Student: The target is an alpha-galactosidase NEW3 domain-containing protein from Nocardioides.

Target sequence: MRMRWRARDDRRTTTAADLSFQYDRMGRSGVIDQTLAIRNAGPSAVVLRLKVVPLDAHGREVSGLTTTSAYGTEIGNHVIPAAFTDIDVLAFHGPGFRDVADVRVQVEAVDSVSFPAKIRDVVLTERIDAWGDVVSGGVYEQVRLTNRSRDAVAVRVALIEYEDPPPGASQQAVDVQQLGGLVSVPGKGTTTIPGPTRFPDAFVSVKAYFAR

Starting nanobody: EVQLVESGGGLVQPGGSLRLSCAASGRILRINDMAWYRQAPGKGRELVAGITSGGSANYADSVKGRFTISRDNAKNTLYLQMNSLRPEDTAVYYCAAEVILDLGPGYVSGIPHIYWGQGTLVTVSS

The predicted pose of the binder on its target:
Amino acid sequence: MRMRWRARDDRRTTTAADLSFQYDRMGRSGVIDQTLAIRNAGPSAVVLRLKVVPLDAHGREVSGLTTTSAYGTEIGNHVIPAAFTDIDVLAFHGPGFRDVADVRVQVEAVDSVSFPAKIRDVVLTERIDAWGDVVSGGVYEQVRLTNRSRDAVAVRVALIEYEDPPPGASQQAVDVQQLGGLVSVPGKGTTTIPGPTRFPDAFVSVKAYFAR
Amino acid sequence: EVQLVESGGGLVQPGGSLRLSCAASGRILRINDMAWYRQAPGKGRELVAGITSGGSANYADSVKGRFTISRDNAKNTLYLQMNSLRPEDTAVYYCAAEVILDLGPGYVSGIPHIYWGQGTLVTVSS
Repeated sequence: MRMRWRARDDRRTTTAADLSFQYDRMGRSGVIDQTLAIRNAGPSAVVLRLKVVPLDAHGREVSGLTTTSAYGTEIGNHVIPAAFTDIDVLAFHGPGFRDVADVRVQVEAVDSVSFPAKIRDVVLTERIDAWGDVVSGGVYEQVRLTNRSRDAVAVRVALIEYEDPPPGASQQAVDVQQLGGLVSVPGKGTTTIPGPTRFPDAFVSVKAYFAR
Repeated sequence: EVQLVESGGGLVQPGGSLRLSCAASGRILRINDMAWYRQAPGKGRELVAGITSGGSANYADSVKGRFTISRDNAKNTLYLQMNSLRPEDTAVYYCAAEVILDLGPGYVSGIPHIYWGQGTLVTVSS
């Protein structure tokens, strides 16, 4: 569903020319240790449709791969506010995934979405244990989401699992999973969701990202 | 680039005290959670203490009441005050931090980058 706020005016909405992308290979496992930074320098929040083409070290397409992202940026699930840089995790599935050295991002659509116009804080996450205490690791029962903005926002929550980095790397991501579904967090308010059922010994990051 | 450097380890007698520090430097917009881990010979790496950006601390049961985690956000530095040390506290102590990189103008709301220090040895022995 699309709301018509005003007549089309390219000077007042984000276009593909306002977007920039940076691929980084963070670790050495090859499936999920790649990131895509997305900068929205435009005037409006967007959802995107992207084609993310994996490339080898010679700039040639690595065929036969399925490319996905943790936040669903390429299929319009991830809301990227104006003036934000957001970082998604790419996963490549199929033969030759270890040959991926870069990506080509083809912007197929840019849709502006309603979002409060000012620079805003992200939704904060806290892990809450069985006694109601905030913890930064170990076992917890709930994730508490805090929205410091005046307006309600919708988020999804991702868990990113890291293991000890190999020599020469700064980190090694090994798993990304969603915790629950789409969650509305009231303006100036909090919402809690159930925590996961599995608690690896690895470092786990809990990230709320704007979504639809 | 981000680096974490631990210091303050050494040899100490049982019942003694040490204060560990971990300084973070580089392209840092902000640091979220920080933690101390330790690894004794022949064992896996275990969480000792964690601290959120808001200052909420949590501790492993084995160190509660003896160790205090703290941070100085202006200096991007993490501390561990270790009191009443025991031989079983002997380990290499590692700093870990969840860093939001400074990628230029605007806010970053993506995956944080996890950095680890190289470790500092604490030996508790007579």

Tutor: All structures and binding effects here are computed, with no experimental test.

Student: Numbering sequentially along each chain, what does the nanobody mutant Asp33→Arg/Val108→Pro do?

Tutor: Asp33 in CDR1 forms a salt bridge with target Arg127, while Val108 in CDR3 grazes target Thr85 and Val122. Predicted affinity decreases sharply, so the start remains our template. No reliable pose emerges; charge repulsion from target Arg127 is plausible, but neither substitution is isolated.

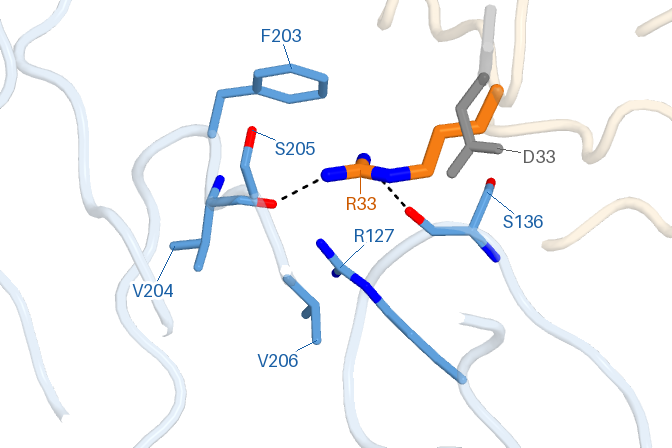
Asp33→Arg near target Arg127 and Ser136, with the old side chain gray, the new orange and target residues blue. Dashes in these pictures mark polar contacts in a single prediction; only those that persist from model to model count as bonds in the text.

Student: And Arg30→Tyr/Pro105→Tyr/Val108→Pro/Tyr115→Gln?

Tutor: Arg30 (CDR1) and Val108 brush target Val122; in CDR3, Pro105 grazes target Arg39 and Tyr115 meets target Ser170. This mutant ranks better and becomes the template. In a shifted pose, Tyr105 covers target Ala37, Thr85 and Ile87, Pro108 meets target Phe84 and Val122, and Tyr107 hydrogen-bonds to target Asp121. Burying these largely nonpolar patches may explain the joint gain.

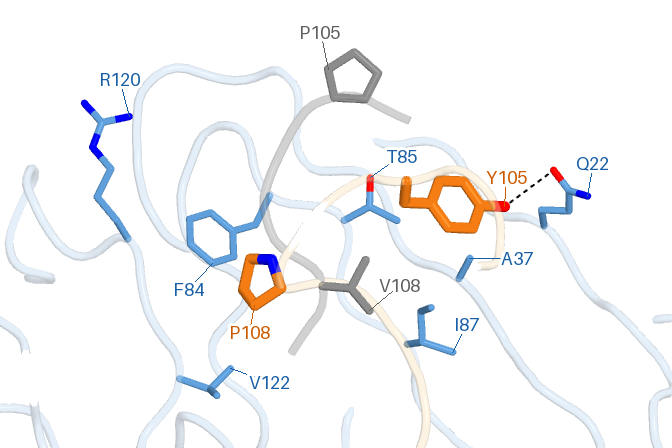
Val108→Pro/Pro105→Tyr with target Ala37, Phe84, Thr85, Ile87 and Val122.

Student: What about Ser56→Glu/Tyr105→Phe/Pro112→Leu/Ile114→Leu?

Tutor: Besides Tyr105, this alters CDR2's Ser56, against target Val134, and CDR3's Pro112 and Ile114, whose backbones hydrogen-bond to target Tyr162 and Gln171, respectively. Computed binding goes down steeply. The pose is uncertain; perhaps the leucines reshape the backbone making those bonds.

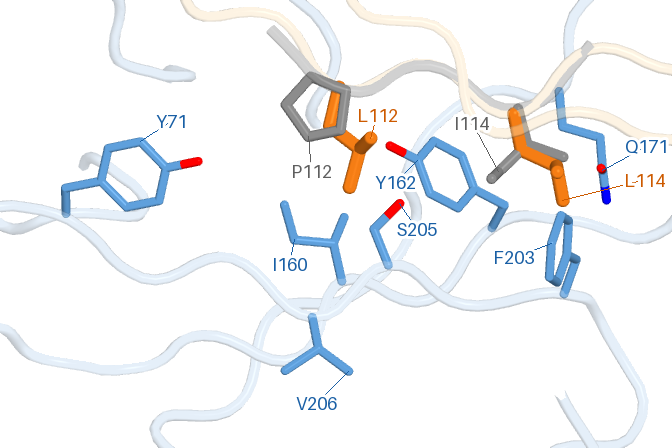
Ile114→Leu/Pro112→Leu on the template's pose, near target Tyr162, Gln171 and Ser205.

Student: How does Tyr105→Asp/Ser109→Tyr/His113→Glu/Gln115→Tyr fare?

Tutor: Within CDR3, Tyr105 and Ser109 contact target Thr85, His113 bonds to the binder's own Asp33, and Gln115 touches target Ser170. It ranks far worse. Asp105 pairs with target Arg39 and Tyr109 meets target Val122, but Pro108 loses that valine and Tyr107 loses its bond to target Asp121. The new contacts apparently cannot compensate.

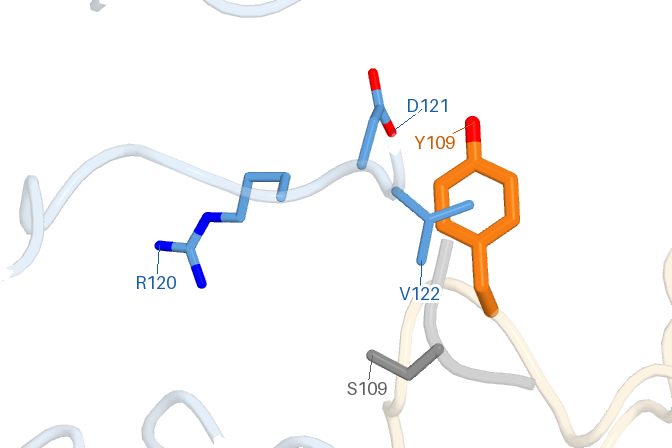
Ser109→Tyr in the mutant's pose, near target Asp121 and Val122.

Student: And Tyr105→Asp/Tyr107→Val?

Tutor: Tyr105 covers the patch around target Ile87, and Tyr107 bonds to target Asp121. Predicted binding is greatly reduced. No dependable pose results, suggesting that one or both tyrosines anchor CDR3.

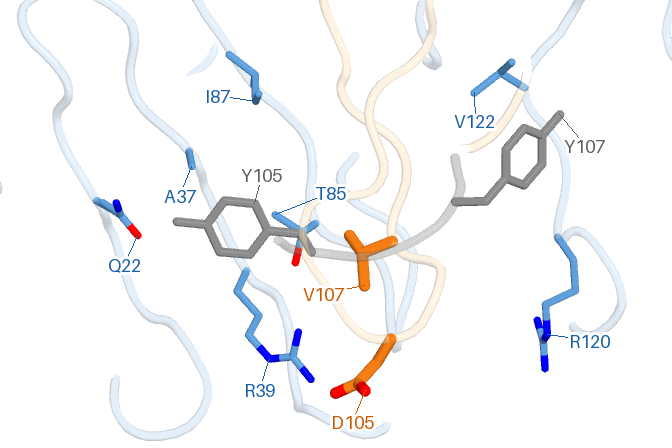
Tyr107→Val/Tyr105→Asp with target Ala37, Thr85, Ile87 and Arg120.

Student: What of Asp33→Arg/Gly50→Leu/Ala97→Thr/Ser109→Asp?

Tutor: Asp33 and, faintly, Gly50 (CDR2) touch target Ser136; Ala97 (CDR3) grazes target Phe203, and Ser109 bonds to target Thr85's backbone. The calculation strongly disfavors this mutant. Its placement is unresolved, though larger residues might crowd target Ser136.

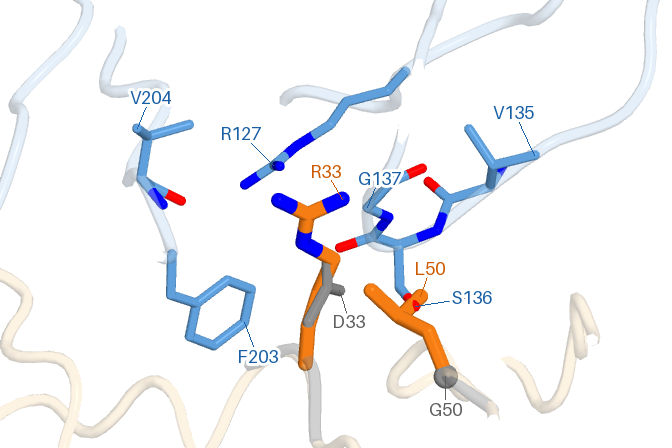
Asp33→Arg/Gly50→Leu on the template's pose, near target Arg127 and Ser136.

Student: And Ala97→Tyr/Ser109→Lys/Pro112→Tyr/Gln115→Tyr?

Tutor: The original residues lie by target Phe203, Thr85, Ser205 and Ser170, respectively. Predicted affinity decreases greatly. Without a trustworthy pose, crowding by the added rings is only a guess.

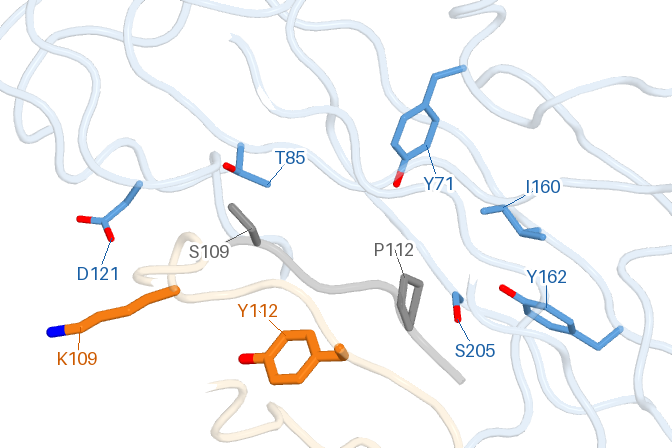
Pro112→Tyr/Ser109→Lys with target Thr85, Tyr162 and Ser205.

Student: What happens with Tyr105→Pro/Tyr107→Trp/His113→Lys/Gln115→Tyr?

Tutor: This replaces the tyrosines at target Ile87 and Asp121, the internally bonded His113, and Gln115 at target Ser170. Computed binding goes down. The pose moves: Trp107 covers target Ala37, Arg39 and Thr85, and Lys113 pairs with target Asp24, but positions 105 and 108 lose their packing. Tryptophan may only partly replace Tyr105.

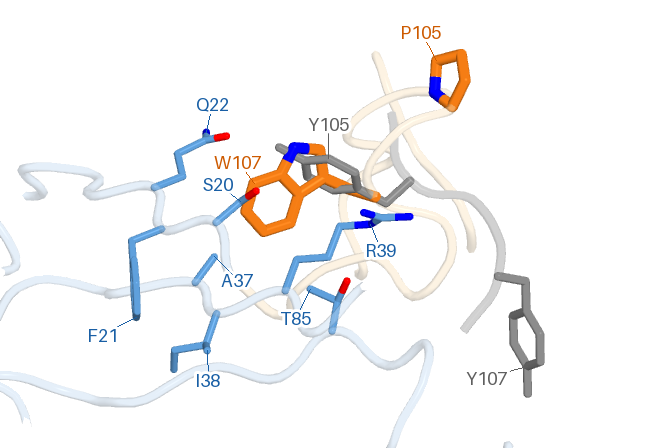
Tyr107→Trp/Tyr105→Pro in the mutant's pose, near target Ala37, Arg39 and Thr85.

Student: And Tyr30→Phe/Ser56→His/Ala96→Thr/Leu101→Val?

Tutor: Ser56 rests against target Val134 and Ala96 (CDR3) against target Phe203; Tyr30 and Leu101 (CDR3) skim target Val122 and Met26. The mutant ranks much worse. His56 keeps its contact, but the other three disengage, and Tyr105 leaves target Ala37 and Ile87. Branched Thr96 might disturb CDR3's seating.

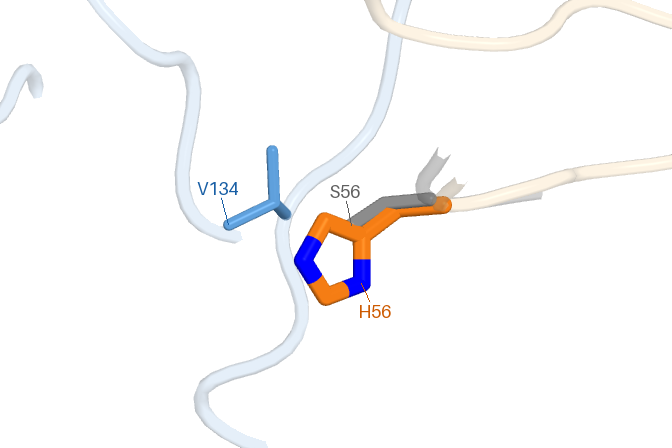
Ser56→His beside target Val134.

Student: How about Asp33→Leu/Met34→Gln/Gly50→His/Leu101→Thr?

Tutor: The first three border target Ser136, with only Asp33 fitting closely; Leu101 skims target Met26. Predicted binding is severely reduced. No clear pose forms, possibly because the surface facing target Ser136 is reshaped.

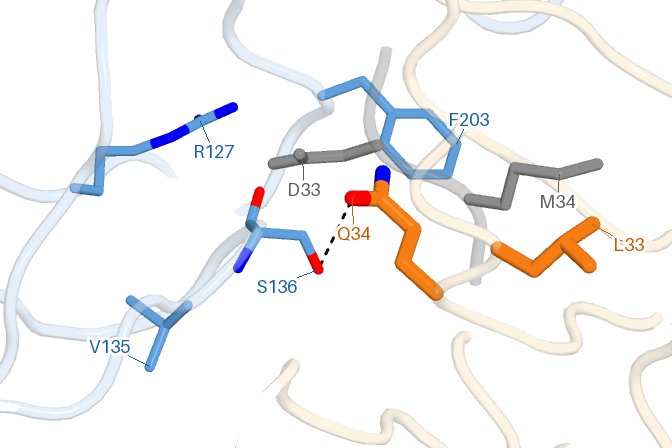
Met34→Gln/Asp33→Leu with target Arg127, Ser136 and Phe203.

Student: And Asp33→Gly/Asn58→Ile?

Tutor: Asp33 touches target Ser136, and Asn58 (CDR2) hydrogen-bonds to that serine's side chain and backbone. The pair is heavily disfavored by the calculation. The pose is unreliable, but neither new side chain can hydrogen-bond, which may matter beside this loop.

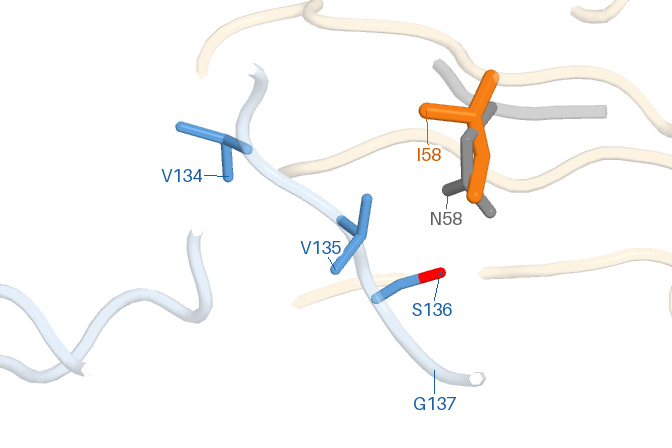
Asn58→Ile with target Val135, Ser136 and Gly137.

Student: What does Gly50→Leu/Ala97→Asp/Glu98→Asp/Ser109→Asp do?

Tutor: Gly50 and Ala97 brush target Ser136 and Phe203; Glu98 (CDR3) and Ser109 hydrogen-bond to target Ser205 and Thr85. Computed binding goes far down. With no settled pose, explanations are tentative: Asp98 may fall short, and charge may be costly beside target Phe203.

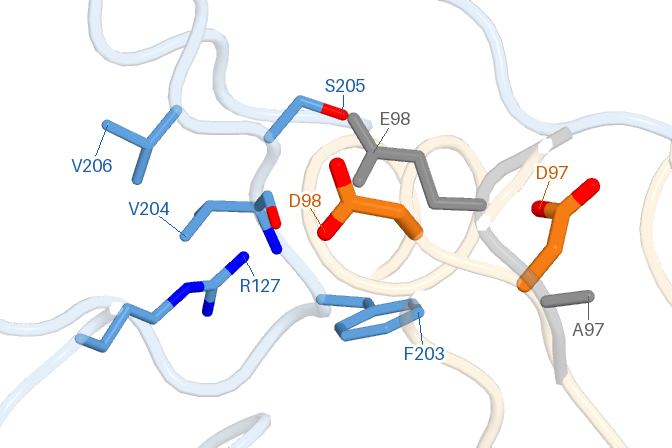
Glu98→Asp/Ala97→Asp on the template's pose, near target Arg127, Phe203 and Ser205.

Student: And Thr52→Asn/Ser109→Asn?

Tutor: Thr52 (CDR2) skims target Val134 through Ser136, and Ser109 bonds to target Thr85's backbone. Predicted affinity increases, making this the template. Asn52's backbone bonds to target Ser136, while Asn109 lies against target Thr85 without the former bond. Asp33 gains a hydrogen bond to target Ser136, and Glu98 a salt bridge to target Arg127. This polar network may be responsible, though neither substitution earns sole credit.

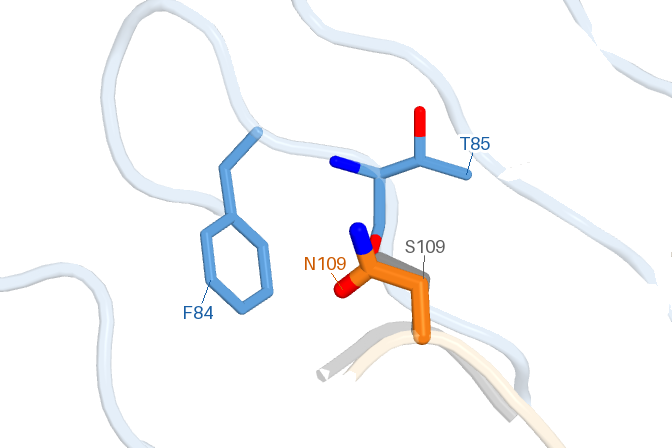
Ser109→Asn beside target Phe84 and Thr85.

Student: What about Gly50→Ala/Tyr105→Phe/Gly110→Leu/Ile114→Thr?

Tutor: The glycines graze target Ser136 and Ile87, Tyr105 now hydrogen-bonds to target Gln22, and Ile114 nestles among target Tyr162, Gln171 and Phe203. It ranks far worse. No convincing pose appears; threonine may suit those aromatics poorly, or the glycine sites may lack room.

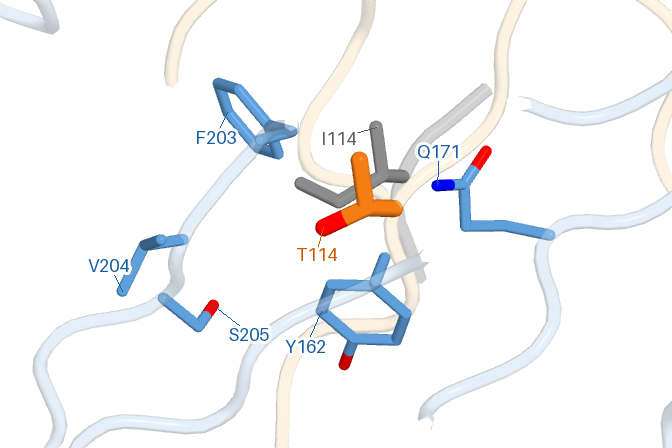
Ile114→Thr with target Tyr162, Gln171 and Phe203.

Student: And Asn58→Thr/Tyr105→Phe?

Tutor: Asn58 bonds to target Ser136's backbone, and Tyr105 to target Gln22. Predicted binding is much reduced. Thr58 makes only glancing contact, Phe105 touches target Gln22 and Thr85 without a hydrogen bond, and Glu98 loses its salt bridge. Either missing polar group could help position the binder.

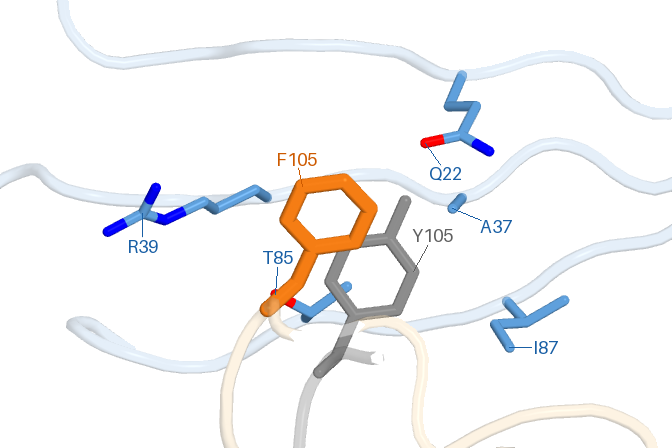
Tyr105→Phe with target Gln22, Ala37, Thr85 and Ile87.

Student: How does Ala35→Lys/Ser56→Asn/Leu101→Ile/Asn109→Glu fare?

Tutor: Ala35 (CDR1) and Leu101 brush target Phe203 and Met26; Ser56 and Asn109 rest on target Val134 and Thr85. Predicted affinity decreases steeply. The pose is too uncertain for contacts to explain why.

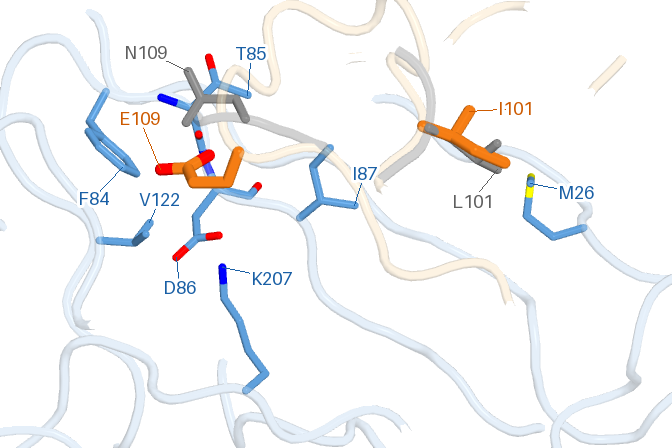
Asn109→Glu/Leu101→Ile on the template's pose, near target Met26, Thr85 and Asp86.

Student: Which design ranks best overall?

Tutor: Arg30→Tyr/Thr52→Asn/Pro105→Tyr/Val108→Pro/Ser109→Asn/Tyr115→Gln, which ranks far better than the start and has a confidently predicted interface.

Its sequence: EVQLVESGGGLVQPGGSLRLSCAASGRILYINDMAWYRQAPGKGRELVAGINSGGSANYADSVKGRFTISRDNAKNTLYLQMNSLRPEDTAVYYCAAEVILDLGYGYPNGIPHIQWGQGTLVTVSS

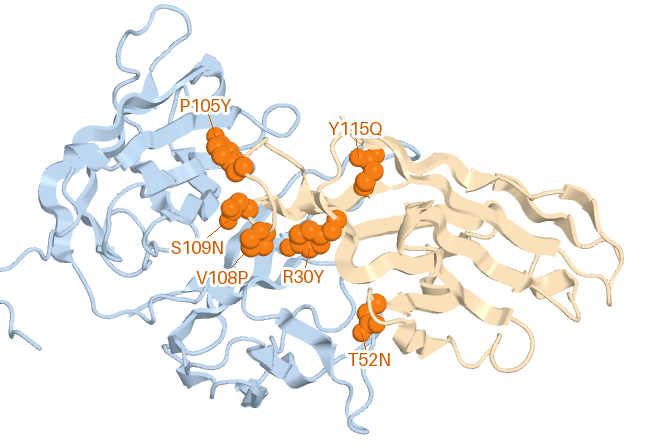
The final complex, with the target pale blue, the binder pale orange and substituted side chains as orange spheres.

Student: So what does this target want?

Tutor: The predictions favor a CDR3 combining nonpolar packing with hydrogen bonds: Tyr105 across target Ala37, Thr85 and Ile87 and bonded to Gln22; Tyr107 bonded to target Asp121 and Arg148; compact Pro108 against target Phe84 and Val122; and hydrophobic Ile114 against target Tyr162 and Phe203. They also favor acidic Asp33 and Glu98 facing target Arg127, Asn52 and Asn58 at target Ser136, and a small, neutral polar residue at binder position 109.

They disfavor mutants that replace binder Asp33, Tyr105 or Pro112, enlarge Gly50 or Ala97, or put charge at 109. Those substitutions always come with others, so each individual preference remains an inference.